Scientist: One target arginine stands out at this site, salt-bridged to two acidic residues of the starting nanobody. The target is a BON domain-containing protein from Motilibacter.

Target sequence: MSNWLTTARGNLVNLEQCVSIYVEQVPSDGAWGLRAEVVAGPANTVLGLGRFADEASARLALDAVRKRVAGLTSAHLDLRDEPSNW

Starting nanobody: QVQLVESGGGLVQAGGSLRLSCAASGAIGRIRYMTWFRQAPGKEREFVAAVKLSSGGTTYLPSVKGRFTISRDNAKNTVYLQMSSLKPEDTAVYYCGGINTDNPDDEDEIDYWGQGTQVTVSS

In silico complex, binder last:
């Protein structure tokens, strides 16, 4: 498996296909989403990777993704293992 | 700021039809899907239907497929839910949702909610 991430909902996302990965606040309830735009055919897909109670937790998750993409860590990144994901 | 306003709910006899509308206004350019969810008394809110605004592609809860049709009018920024062959178990508050991701059946990913409109199906 090359550079895959397990999302908070248990889906697999290929990080090599991501155009951007970012955090943003969800307007409906004020939680913080970790989201990715992924190349998928003629138009990109936007996926929710994880959901966090506060900005700091979301940014820690984004930093973990950054380290994995940069090759600074080698372990599989599994967002289901983070109680702070919600 | 985004606002979603549902309309078209009401009381209808079993076997009847209703058309729900959801008008979107404000900074709506990032919305990728419009969805309908419903919540019956004592139940969790459940996904009903979604339409992708760019393509018109649709997805339905299996129990409503063939009876309900979601459609869009991008010129009016409005989404419709045509409900036919209504049953008492379709009684619920119906909520319009807007989502900035491609996870339209995930209640936790909905970015914007409407106020809800009551649908009551009598026997």
């Amino acid at each position: 498996m090359s550079n895959w991430l397990t999302t908070a909902r248990g889906n697999l996302v290929n990080l090599e296909q991501c155009v951007s990965i970012y955090v943003e606040q969800v307007p409906s309830d004020g939680a913080w989403g970790l989201r990715a735009e992924v190349v998928a055919g003629p138009a990109n897909t936007v996926l929710g990777l994880g959901r966090f109670a506060d900005e700091a937790s979301a940014r820690l998750a984004l930093d973990a993704v950054r380290k994995r993409v940069a090759g600074l860590t080698s372990a599989h990144l599994d967002l289901r293992d983070e109680p702070s994901n919600w | 700021q985004v606002q979603l306003v549902e309309s078209g709910g009401g009381l209808v006899q079993a076997g009847g039809s209703l058309r729900l509308s959801c008008a979107a206004s404000g900074a709506i350019g990032r919305i990728r899907y419009m969805t309908w969810f419903r919540q019956a008394p004592g139940k969790e809110r459940e996904f009903v239907a979604a339409v992708k605004l760019s393509s018109g592609g649709t997805t339905y809860l299996p129990s409503v497929k063939g009876r309900f049709t979601i459609s869009r009018d991008n010129a009016k920024n409005t989404v419709y839910l045509q409900m036919s062959s209504l049953k008492p178990e379709d009684t619920a508050v119906y909520y319009c949702g807007g989502i900035n991701t491609d996870n339209p059946d995930d209640e936790d990913e909905i970015d914007y909610w409407g106020q809800g409109t009551q649908v009551t199906v009598s026997s």

Colleague: That is target R35, on a strand, paired with binder E109 and D111. Numbering is sequential along each chain, without an antibody scheme. Every structure and change in binding here is predicted rather than measured.

Scientist: Binder N100, in CDR3, only grazes target R35 and V46. Does N100->R retain, exceed or fall short of the starting design's binding?

Colleague: It far exceeds it in the predictions and becomes the current lead. R100 forms a salt bridge with target E24 and hydrogen-bonds to the Q25 backbone, while binder D111's unfavorable closeness to E24 disappears. These gains probably outweigh placing a positive charge near target R35.

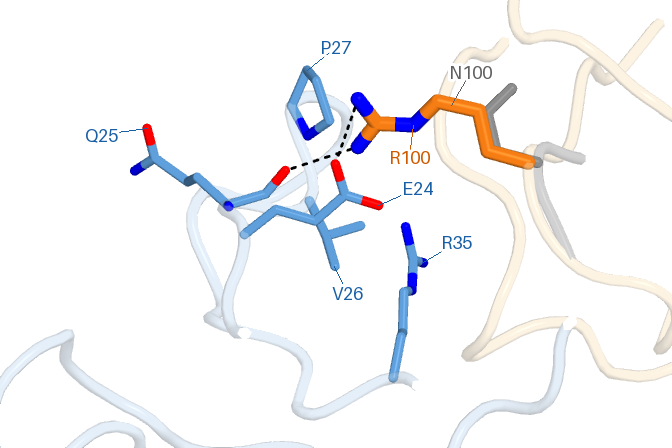
N100->R, with the old side chain gray, the new one orange, and target E24, Q25 and R35 among the blue residues. The close-ups each come from a single predicted structure, whose polar contacts are dashed; a bond that most other predictions lack is treated as absent in the text.

Scientist: Binder R30, in CDR1, also pairs with target E24. Any binding penalty from R30->D?

Colleague: None predicted, and no bonus, so R30 stays. D30 has no lasting target contact, while binder T101 gains packing against target L47. This salt bridge seems dispensable, perhaps because binder R100 also engages E24.

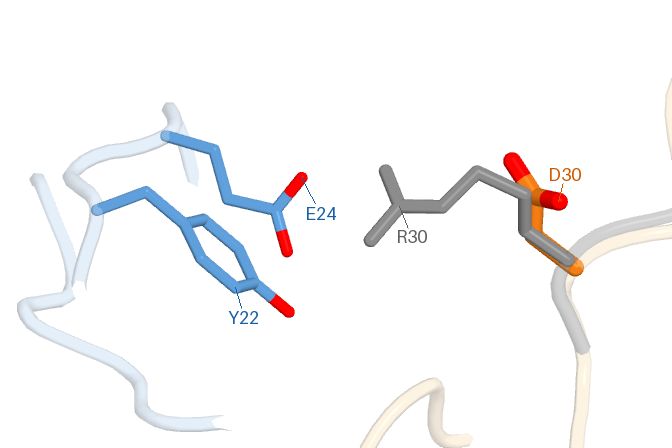
R30->D beside target Y22 and E24.

Scientist: CDR3's D102 rests against target T45 and hydrogen-bonds to the V46 backbone through both its backbone and side chain. How does D102->G affect the bound state?

Colleague: The modelled bound state is greatly destabilised, with no reliable pose. Glycine removes the side-chain bond and may loosen the backbone pairing.

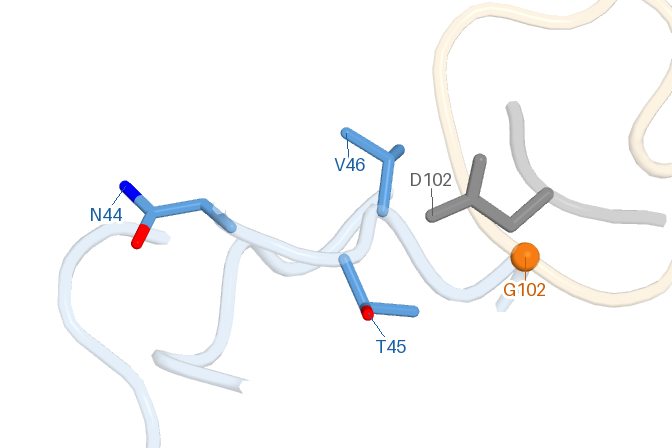
D102->G with target N44, T45 and V46.

Scientist: Is binding better with D102->Y, replacing that same aspartate beside target T45 and V46?

Colleague: No, it's predicted to be far worse, and the binder cannot be placed confidently. A bulky ring probably cannot reproduce the short carboxylate's bond to the target backbone.

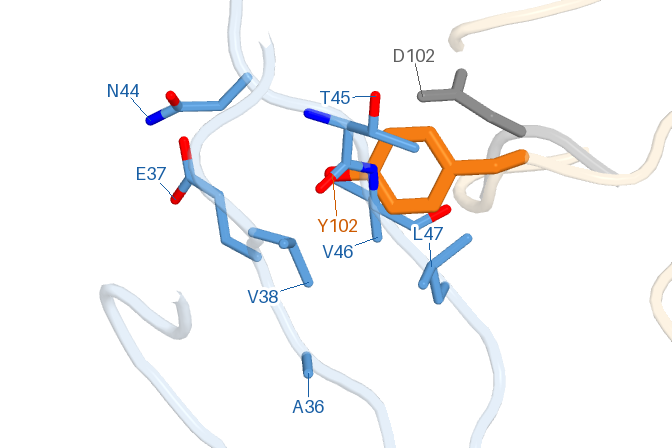
D102->Y laid onto the earlier design's pose, near target N44, T45, V46 and L47.

Scientist: In the current lead, CDR3's N103 just brushes target L47 and G48. Does N103->D match, exceed or fall short of that lead?

Colleague: It exceeds it in predicted binding, so the current lead now carries R100 and D103. The aspartate makes a salt bridge with target loop residue R9 and a hydrogen bond to the G48 backbone. Adding charge with little change in shape likely suits this spot.

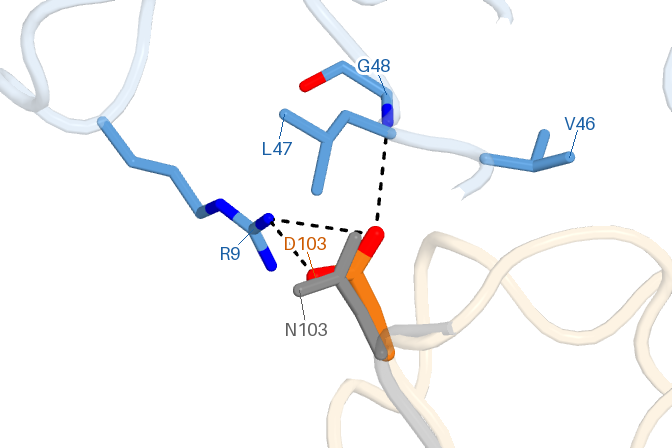
N103->D with target R9, L47 and G48.

Scientist: CDR3's E109 holds target R35 through a salt bridge and a backbone hydrogen bond. Does E109->W cost anything?

Colleague: Computed binding is about the same, so E109 stays. Tryptophan lies against target V26, G33, R35, G48, G50 and R51. Binder D108 gains a salt bridge to target R9, while binder R30 comes near the like-charged R35. Broad packing may roughly repay the lost polar bonds.

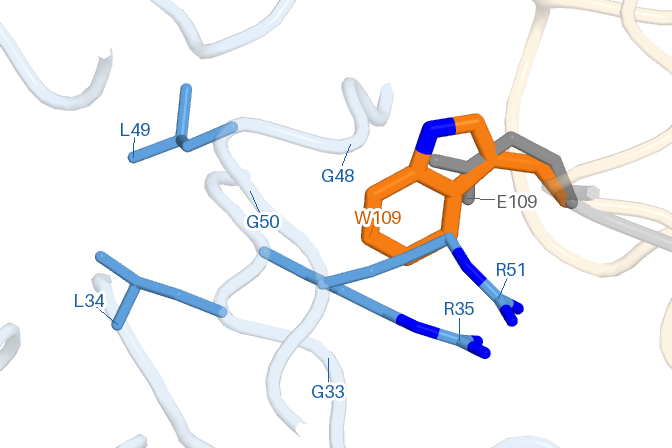
E109->W with target G33, R35, G48, G50 and R51.

Scientist: Binder S55, in CDR2, has no persistent target contact. What does S55->D do to the bound state?

Colleague: The predicted bound state is essentially unaltered, and S55 is kept. Aspartate finds no partner either, presumably being too far away.

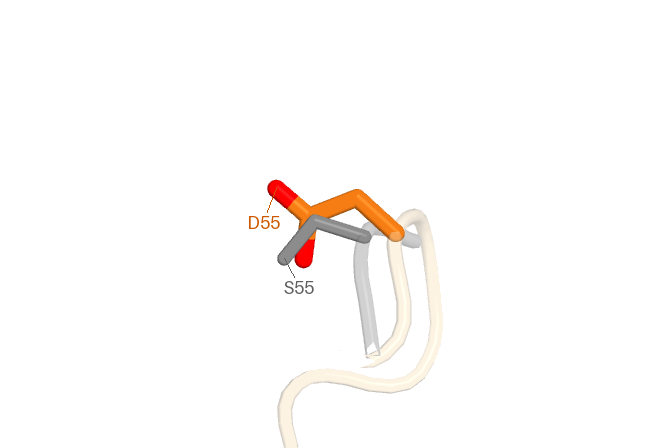
S55->D, with no target residue close enough to draw.

Scientist: Back to binder D102, against target T45 and bonded to V46. Is binding better after D102->L, or not?

Colleague: Not better; it's expected to be far worse, with no dependable pose. Glycine, tyrosine and leucine all fare badly, suggesting that neither flexibility nor hydrophobic bulk replaces aspartate's hydrogen bonding.

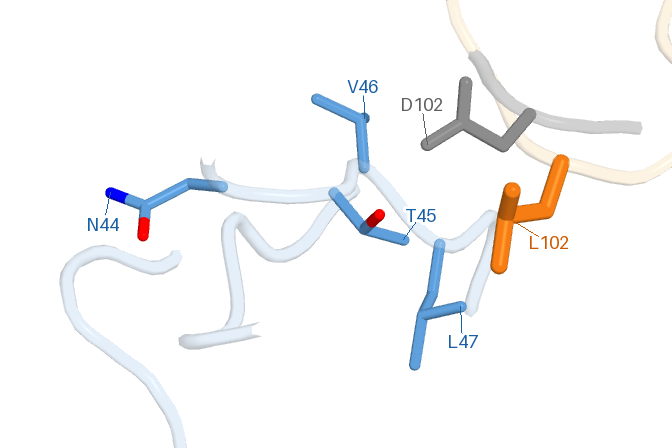
D102->L with target N44, T45, V46 and L47.

Scientist: CDR3's P104 makes no sustained target contact. Does P104->Y retain the current lead's binding, exceed it or fall short?

Colleague: It's predicted to fall far short, and no trustworthy pose emerges. Contacts don't explain this. Proline may shape the loop for its neighbors, or tyrosine may not fit.

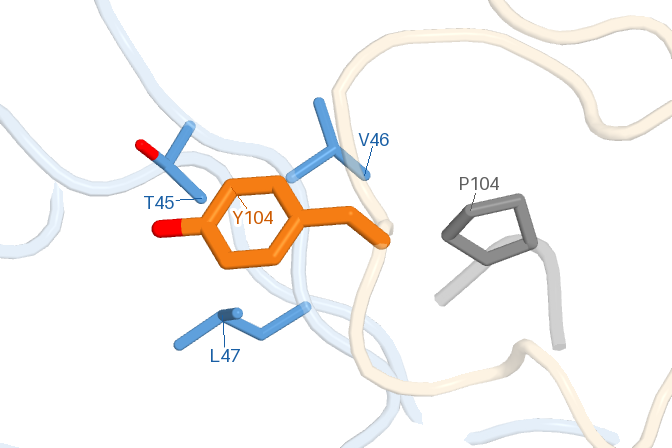
P104->Y laid onto the earlier design's pose, near target T45, V46 and L47.

Scientist: Binder G29, in CDR1, also lacks a regular target partner. Any penalty from G29->S?

Colleague: Neither penalty nor bonus is computed, so G29 remains. Serine doesn't engage the target, and its small side chain seems tolerated.

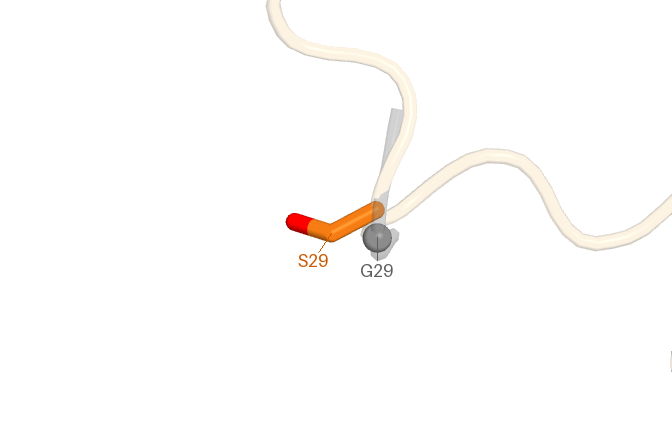
G29->S, with no target residue near enough to show.

Scientist: Binder R100 bonds to target E24 and the Q25 backbone, close to R35. How would you characterise the bound state after R100->L?

Colleague: Strongly destabilised, by prediction. Leucine only skims target E24, R35 and V46, and binder E109 loses its backbone bond to R35. Relieving charge repulsion apparently cannot compensate for losing arginine's polar bonds.

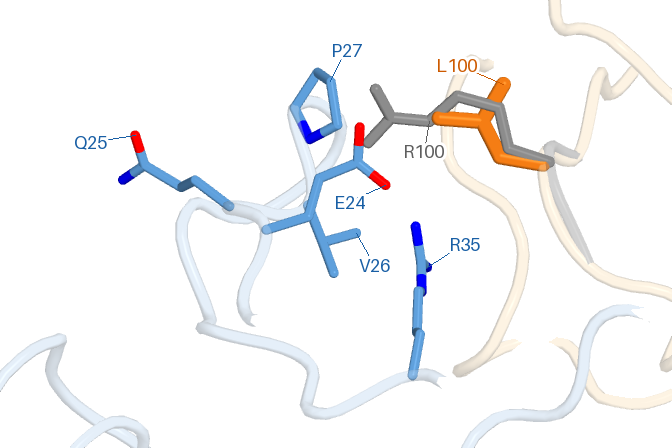
R100->L with target E24, Q25 and R35.

Scientist: CDR1's R32 hydrogen-bonds to the target N44 backbone and leans on V46. Is binding better after R32->V?

Colleague: No, modelled binding is far worse. Valine loses hold of the target, binder D102 loses its side-chain bond to target V46, and binder E109 its backbone bond to target R35. Arginine's reach may help seat CDR3 too.

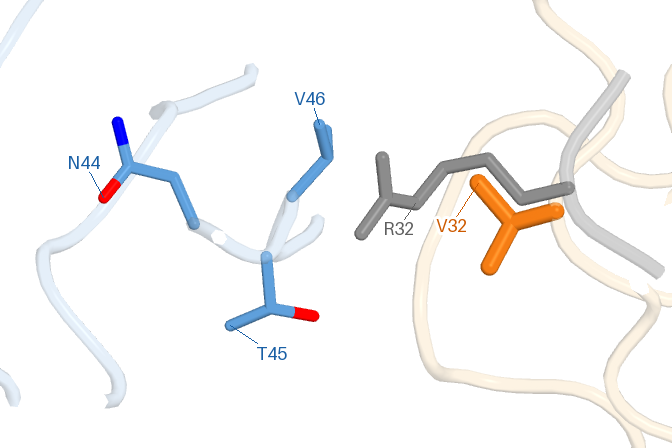
R32->V with target N44, T45 and V46.

Scientist: CDR3's T101 nestles against target R35 and V46. Does T101->S equal, surpass or trail the current lead?

Colleague: It trails in predicted binding. Serine keeps the contact with target V46 but loses R35, so threonine's extra methyl probably supplies useful packing.

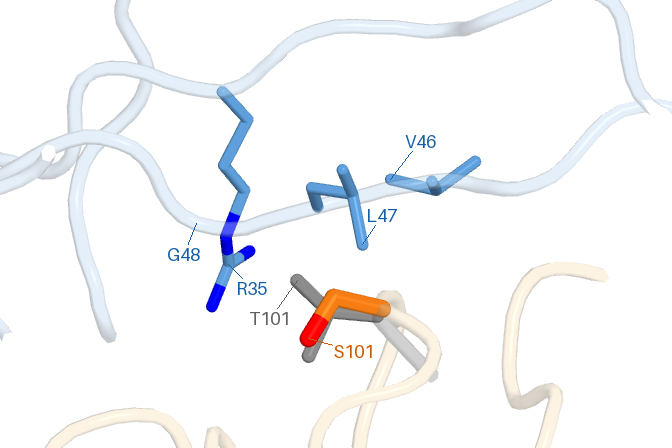
T101->S with target R35, V46, L47 and G48.

Scientist: Is there a penalty for R100->K, where the binder's arginine engages target E24 and Q25?

Colleague: Yes, a predicted penalty, though smaller than leucine's. Lysine keeps the salt bridge to target E24 and remains near R35, but misses the Q25 backbone. Charge seems to provide part of the benefit, with arginine's guanidinium adding the hydrogen bond.

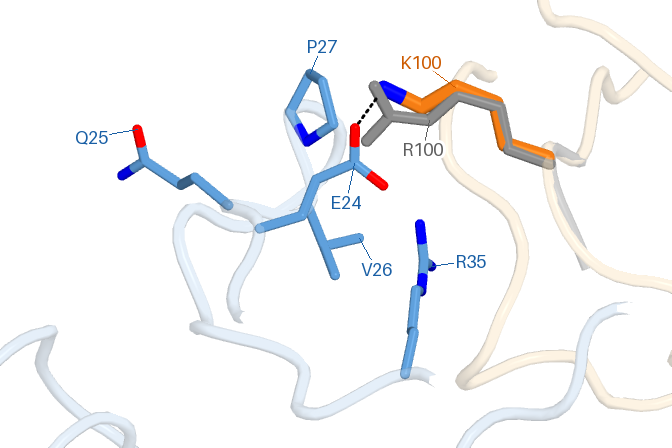
R100->K with target E24, Q25 and R35.

Scientist: How does the bound state respond to R32->D, replacing the binder arginine that contacts target N44 and V46?

Colleague: It's computed to be destabilised. Aspartate scarcely reaches target T45, and binder D102, D103 and E109 each lose a hydrogen bond, to target V46, G48 and R35 respectively. Like valine, it is probably too short, though the contacts don't explain why valine fares worse.

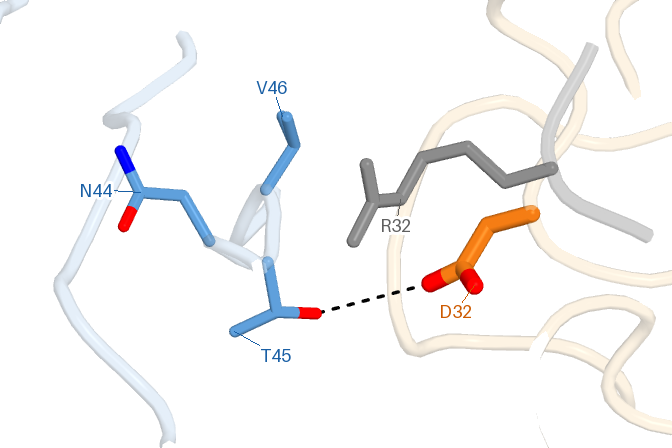
R32->D with target N44, T45 and V46.

Scientist: Binder D103 pairs with target R9 and bonds to the G48 backbone. Does D103->Y improve binding, or not?

Colleague: It doesn't; predicted binding is far worse. Tyrosine sits against target R9, L47 and G48 without either polar bond, and binder E109 loses its backbone bond to target R35. Packing appears a poor replacement for charge pairing here.

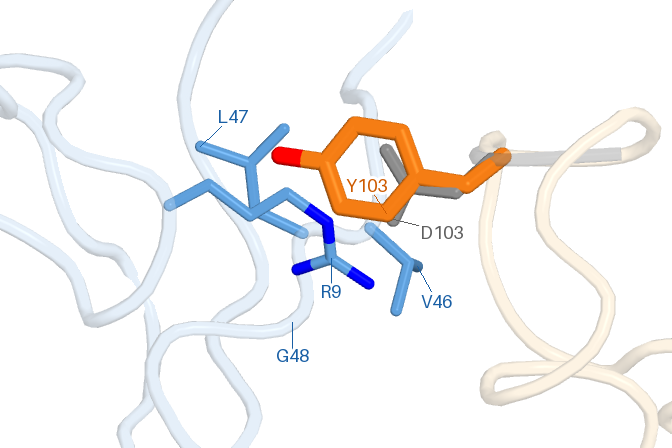
D103->Y with target R9, L47 and G48.

Scientist: Which variant comes out best overall?

Colleague: N100->R + N103->D, with a confidently modelled interface and far better predicted binding than the start.

Final sequence: QVQLVESGGGLVQAGGSLRLSCAASGAIGRIRYMTWFRQAPGKEREFVAAVKLSSGGTTYLPSVKGRFTISRDNAKNTVYLQMSSLKPEDTAVYYCGGIRTDDPDDEDEIDYWGQGTQVTVSS

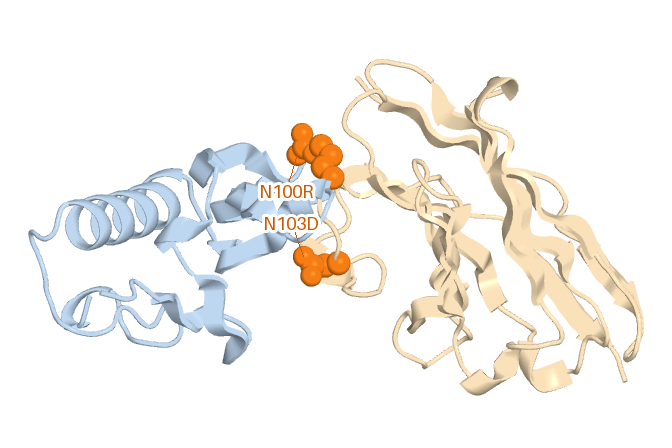
The whole final complex, with the target pale blue, the binder pale orange and the side chains from N100->R + N103->D as orange spheres.

Scientist: So what does this target want from a binder?

Colleague: The predictions favor a CDR3 that matches the target's charges while hydrogen-bonding to its backbone. That means arginine at binder position 100 for target E24 and Q25, aspartate at 102 for target V46, and aspartate at 103 for target R9 and G48. They also favor keeping the binder's long R32, the methyl-bearing T101 and the rigid P104.

Binder positions 29, 30, 55 and 109 each tolerate the one substitution tried, without gain. Binder D106, D108, I110, D111 and Y112 also make contacts, but their importance is untested. The predictions argue against shortening the binder's side chains at 32 or 101, putting glycine at 102 or tyrosine at 104, and trading the polar bonds at 100, 102 or 103 for hydrophobic bulk.